# Side-chain swaps in a minibinder against a Bacillaceae spore coat protein

The target was a spore coat protein from Bacillaceae.

Target sequence: MQQQPGQSGQQNMMMEPPQTLSTKDQLYLSDMLNWNLTAAKKANFYAEQCNDNDIKSACQRVAQMHEHHYQTFLSHLQQHTQ

Starting binder sequence: NEELEEEDLSRADLEELRRFEAEGERNEDLARALTAGDHPRASEIRREHVREALRQKEEEARA

Modelled complex:
């Protein structure tokens, strides 16, 4: 009936997620790194051009959000591609 | 200090900034899934993002 129901002697059935990301996920994360870095740089560039403090602050907030995501995605990519 | 004023952001630049903001909010979902170690969910979020982007391109081409 079932070929492998308890025969594996499984250590954890739920198992931790795989130690590595799938190839598609790794490529997507790598694209997201580039995207977030680009967005952060452009948002900071826009902030430098703005004289209105409210607009400048909005640009800086967007830049910081993308910088945070860049670091988060980089950290996970580095841990999962080994 | 040219004759032309140093301007506020152009309309196109403001639209790009709004796009960056919206994408950042979507990235938050992915970041949370990765932090939780929920790789199946991270993959689902990726597929949803790609599908939505393709749908938007199709709508723009139709309009």
């Amino acid at each position: 009936m079932q070929q492998q129901p308890g025969q594996s002697g499984q250590q954890n059935m739920m198992m931790e997620p795989p130690q590595t990301l799938s190839t598609k996920d790794q490529l997507y994360l790598s694209d997201m790194l580039n995207w977030n870095l680009t967005a952060a740089k452009k948002a900071n560039f826009y902030a430098e051009q703005c004289n209105d403090n409210d607009i400048k602050s909005a640009c800086q907030r967007v830049a910081q959000m993308h910088e945070h995501h860049y670091q988060t995605f980089l950290s996970h990519l580095q841990q999962h591609t080994q | 200090n040219e004759e032309l004023e140093e301007e506020d952001l152009s309309r196109a630049d403001l639209e790009e900034l709004r796009r960056f903001e919206a994408e950042g909010e979507r990235n938050e979902d992915l970041a949370r899934a990765l932090t939780a170690g929920d790789h199946p969910r991270a993959s689902e979020i990726r597929r949803e993002h790609v599908r939505e982007a393709l749908r938007q391109k199709e709508e723009e081409a139709r309009a």

Every structure and binding outcome reported here was predicted by computation, and none was measured.

(1) In silico, the binder swaps p.Glu16Thr and p.Glu21Asp left affinity about level with the starting design, which remained the template. Thr16 rested against target Tyr46 but lacked the glutamate's hydrogen bond to it and salt bridge to target Lys42. Asp21 stayed against target Val62 and added a salt bridge to target Arg61, so one ion pair may have offset the other.

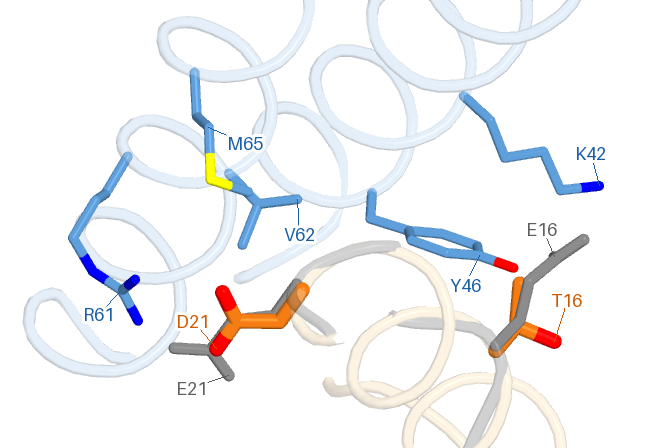
Binder swaps p.Glu16Thr and p.Glu21Asp near target Lys42, Tyr46, Arg61 and Val62, with old side chains gray, new ones orange and target residues blue. Here and below, any dashes link polar atoms that lie close in one sampled model; a bond that most other predictions lack is treated as absent in the text.

(2) With p.Asn27Asp and p.Arg46Leu, the candidate was predicted to bind no differently from the template and was not adopted. Asp27 kept the hydrogen bond to target Asn36 but lost touch with target Phe73. Leu46 exchanged a salt bridge to target Asp25 for broader nonpolar packing, now including target Leu29 and Met32, which perhaps compensated.

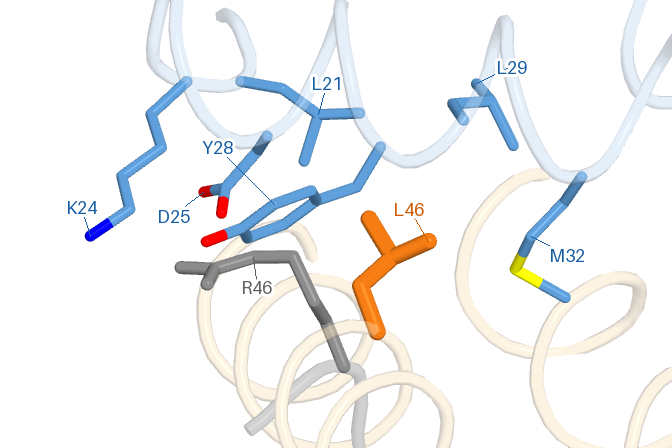
Swap p.Arg46Leu among target Asp25, Tyr28, Leu29 and Met32.

(3) Modelled binding strength for the p.Leu9Glu and p.Glu16Phe candidate seemed lower than for the template. No reliable pose emerged, so the new contacts were unknown. The swaps put a charge where binder Leu9 had packed against target Tyr46 and Cys50, and removed the acid that had paired with target Lys42. Either could have been costly.

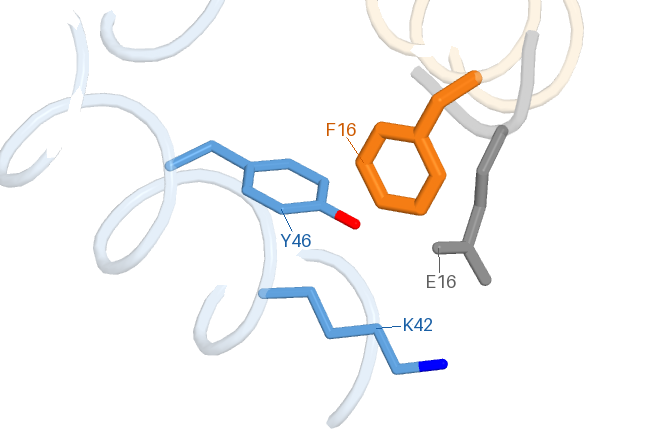
Swap p.Glu16Phe with target Lys42 and Tyr46.

(4) For the p.Glu21Met and p.Arg46Val candidate, the predicted strength of binding shrank. Met21, like the glutamate, lay against target Val62. Val46 reached only target Tyr28, giving up the arginine's contacts with target Lys24 and Asp25. Valine may have been too short to replace the salt bridge with packing, as leucine appeared to do.

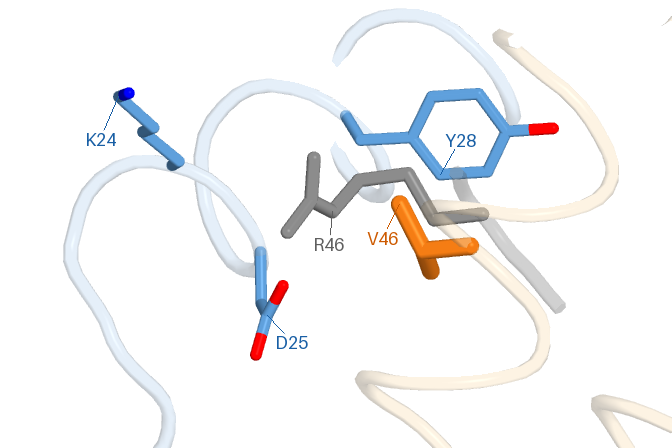
Swap p.Arg46Val near target Lys24, Asp25 and Tyr28.

(5) The complex bearing p.Glu7Trp and p.Leu34Ser was computed to be far looser than with the template, and its pose was uncertain. Binder Glu7 had made no stable target contact, whereas Leu34 had nestled against target Leu29, Phe73 and His76. A small, polar serine would probably fill that greasy patch poorly, although the tryptophan could also have contributed.

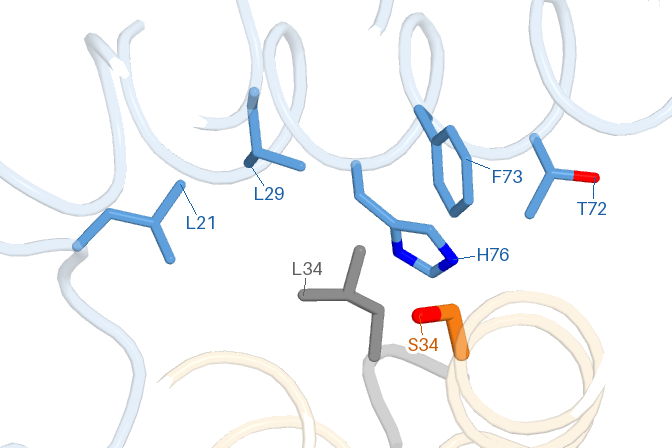
Swap p.Leu34Ser with target Leu29, Phe73 and His76.

(6) In silico, p.Ala42Ile and p.Ile45Val raised affinity greatly, and this candidate became the template. Neither binder position had previously held a lasting contact. Ile42, on the third helix, now packed against target Asp25 and Leu29, while Val45 only grazed target Tyr28. Binder His49 also reached target Met32. The larger side chain at 42 plausibly filled empty space, but the two swaps were not tested separately.

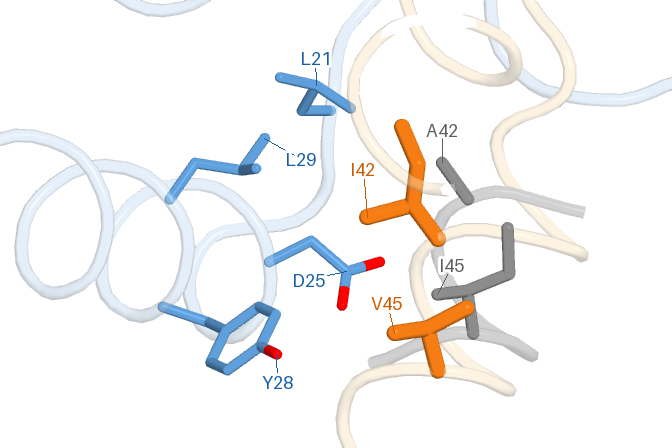
Swaps p.Ala42Ile and p.Ile45Val facing target Leu21, Asp25, Tyr28 and Leu29.

(7) Adding p.Phe20Leu and p.Thr35Asp was predicted to make the binder hold the target better, and both swaps joined the template. Leu20 preserved the phenylalanine's packing against target Trp35, Ala39 and Lys42. Where threonine had only brushed target His76, Asp35 formed a hydrogen bond, to which a carboxylate is well suited. Binder Glu23 also gained a hydrogen bond to target Trp35, although binder Glu16 lost its hydrogen bond to target Tyr46.

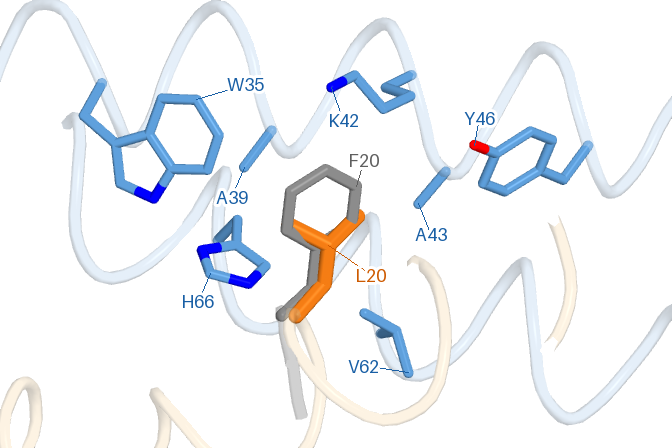
Swap p.Phe20Leu among target Trp35, Ala39, Lys42 and His66.

(8) Computed binding strength for the p.Asn27Asp and p.Asp29Arg candidate seemed lower than for the new template. Binder position 29 had no consistent target contact before or after. Asp27 still bonded to target Asn36 but no longer packed against target Phe73. A charge beside that ring may have been less suitable than a neutral amide, though candidate 2 had carried it without a net loss.

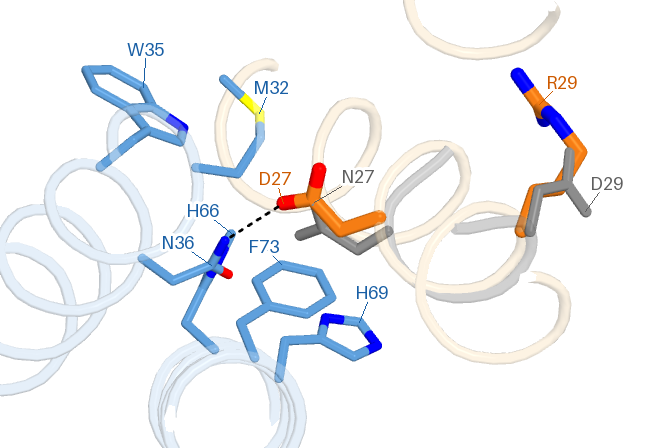
Swaps p.Asn27Asp and p.Asp29Arg, with target Asn36, His69 and Phe73.

(9) For the p.Leu14Ala and p.Glu23Gln candidate, modelled binding weakened. Neither side chain at binder position 14 engaged the target steadily. Gln23 remained against target Trp35 but lost the glutamate's hydrogen bond to it and its packing against target His66. The neutral amide was possibly a poorer acceptor for the indole NH.

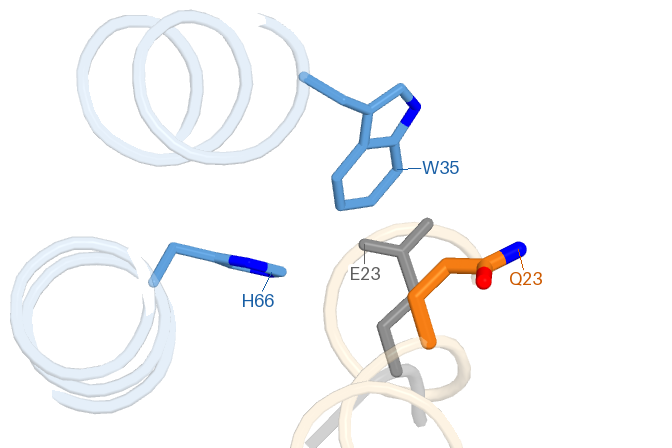
Swap p.Glu23Gln beside target Trp35 and His66.

(10) The complex bearing p.Glu6Asp and p.Asn27Asp was predicted to be looser than with the template. Shortening binder residue 6 removed only a marginal contact with target Asn51. Asp27 again retained target Asn36 and His69 as partners while losing Phe73, the same pattern as in candidate 8.

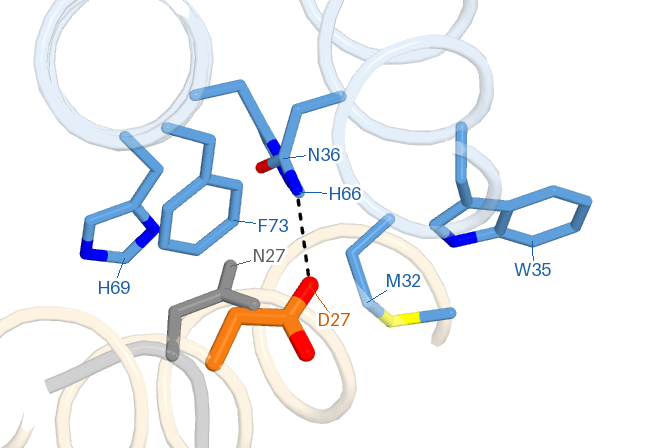
Swap p.Asn27Asp near target Asn36, His69 and Phe73.

(11) In silico, p.Glu21Val with p.Asn27Asp lowered affinity. Val21 still met target Val62, and this time Asp27 kept all the asparagine's partners, so the direct contacts did not explain the decline. Elsewhere, binder Asp13 lost its hydrogen bond to target Tyr46, and binder Ile42 parted from target Leu21.

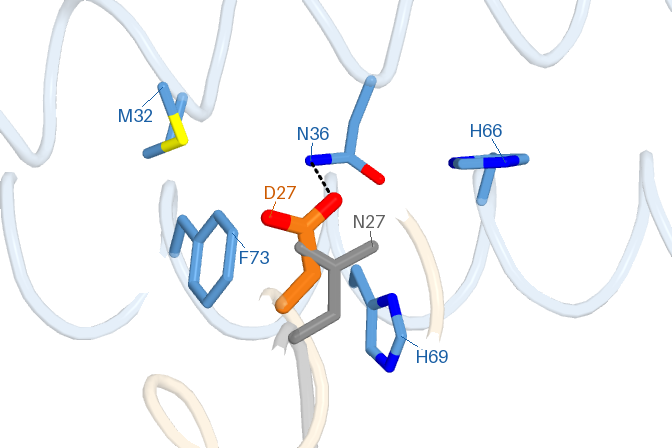
Swap p.Asn27Asp with target Met32, Asn36, His69 and Phe73.

(12) Carrying p.Glu6Asp and p.Ser43Glu, the binder was expected to bind far worse than the template. Asp6 merely skimmed target Ile55. Binder Ser43 had hydrogen-bonded to target Asp25, whereas Glu43 brought a negative charge close to it, and binder Arg46 lost its salt bridge to the same aspartate. A new ion pair between Glu43 and target Lys24 apparently did not make up for this.

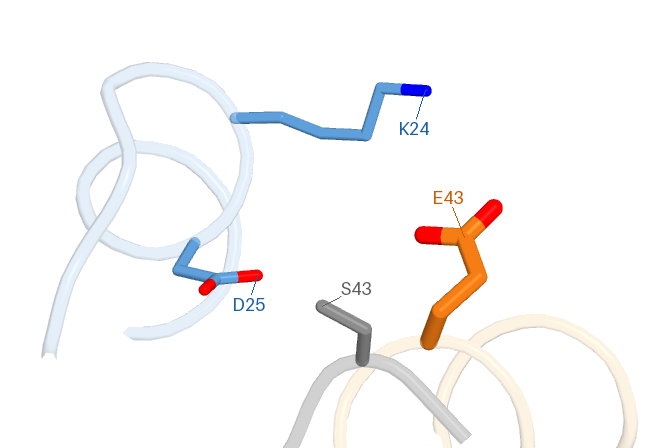
Swap p.Ser43Glu next to target Lys24 and Asp25.

(13) Predicted binding strength for the p.Asn27Asp and p.Ser43Glu candidate was far below that of the template. Asp27 preserved the asparagine's contacts, but Glu43 hardly reached target Asp25, and the serine's hydrogen bond was gone. A large loss with two different companion swaps suggested that glutamate was a poor neighbor for this acidic target residue.

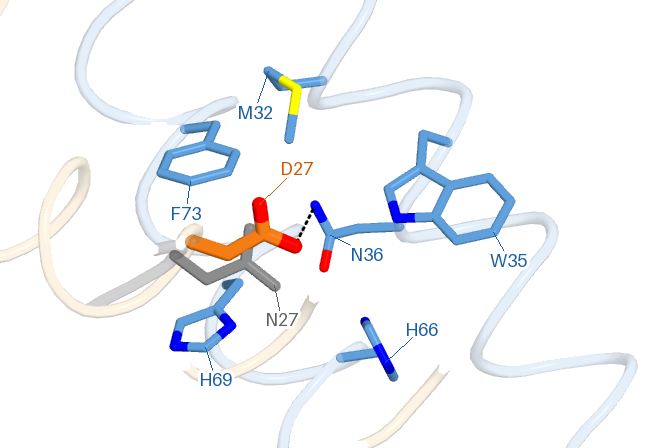
Swap p.Asn27Asp among target Trp35, Asn36, His69 and Phe73.

(14) For the p.Asp13Val and p.Asp35His candidate, the computed strength of binding fell sharply. Val13 packed against target Tyr46 and Cys50 but could not hydrogen-bond to the tyrosine. His35 lost the bond to target His76, and binder Glu16 lost its salt bridge to target Lys42. Extra nonpolar contacts along the binder's second helix seemingly could not replace these polar links.

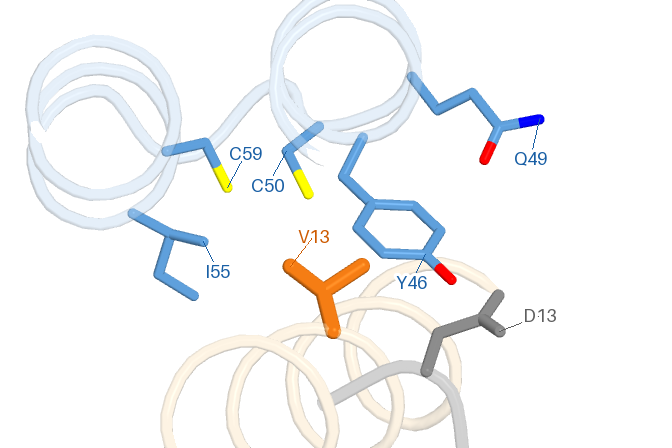
Swap p.Asp13Val near target Tyr46 and Cys50.

(15) The modelled complex bearing p.Glu23Gln and p.Leu30Ala was much looser than with the template. Gln23 again lacked the hydrogen bond to target Trp35. Binder Leu30 had spanned target Tyr28, Met32 and Phe73, but Ala30 reached only Phe73. The loss exceeded that of candidate 9, consistent with an added cost for leaving this hydrophobic site underfilled.

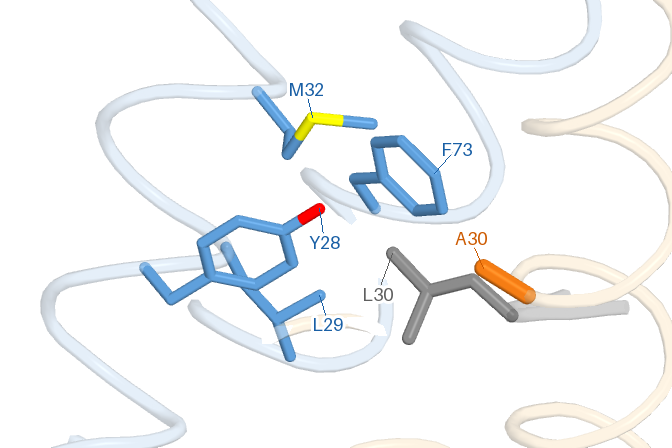
Swap p.Leu30Ala facing target Tyr28, Met32 and Phe73.

(16) In silico, p.Leu20Phe and p.Leu34Lys reduced affinity greatly. Phe20 restored the original residue and made the same contacts as leucine. Lys34 still lay against target Leu29, Phe73 and His76 but lost target Leu21, and binder Glu28 lost its hydrogen bond to target His69. Placing a charge in this largely nonpolar patch was a likely cost, though the reversal at 20 may have added to it.

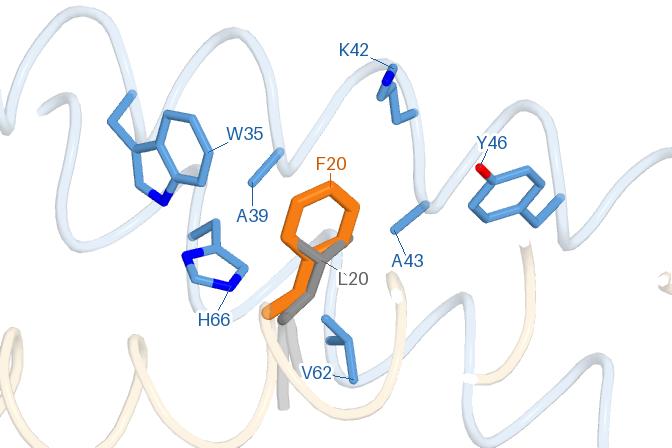
Swap p.Leu20Phe among target Trp35, Ala39, Lys42 and His66.

The best design overall was candidate 7, which carried p.Phe20Leu, p.Thr35Asp, p.Ala42Ile and p.Ile45Val. It had a confidently modelled interface and was predicted to bind far better than the starting design.

Final binder sequence: NEELEEEDLSRADLEELRRLEAEGERNEDLARALDAGDHPRISEVRREHVREALRQKEEEARA

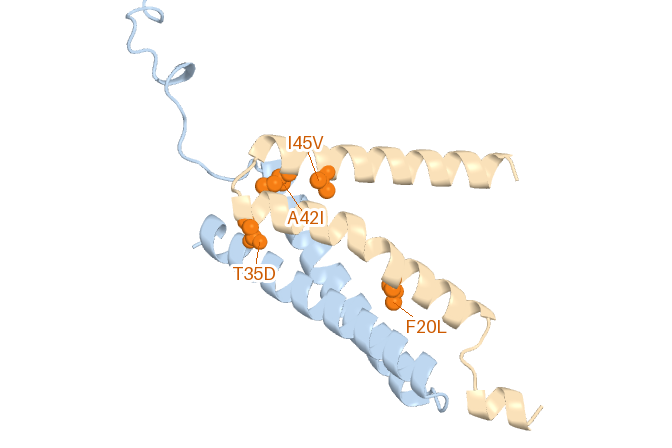
The whole final complex, with the target pale blue, the binder pale orange and the side chains that differ from the start as orange spheres.

The predictions favored a binder whose second and third helices covered the target's nonpolar patches with medium-sized aliphatic side chains. These were Leu30 and Leu34 around target Phe73, Ile42 against target Leu21 and Asp25, and Leu20 against target Trp35 and Ala39. Binder Leu9 and Leu17 extended this packing to target Tyr46.

The favored polar residues each matched a target partner: Asp13 with target Tyr46, Glu23 with target Trp35, a neutral Asn27 with target Asn36, and Asp35 with target His76. Target Asp25 was well served by the small hydroxyl of binder Ser43 and the positive charge of binder Arg46. Thr16 with Asp21, and Leu46 with Asp27, were tolerated as pairs in the starting design.

The predictions argued against alanine at binder position 30, small polar or charged residues at 34, glutamate at 43, and removal of the acids at 13, 23 and 35. Because every candidate carried two swaps, these preferences remained inferences, best supported where a position recurred with a similar outcome.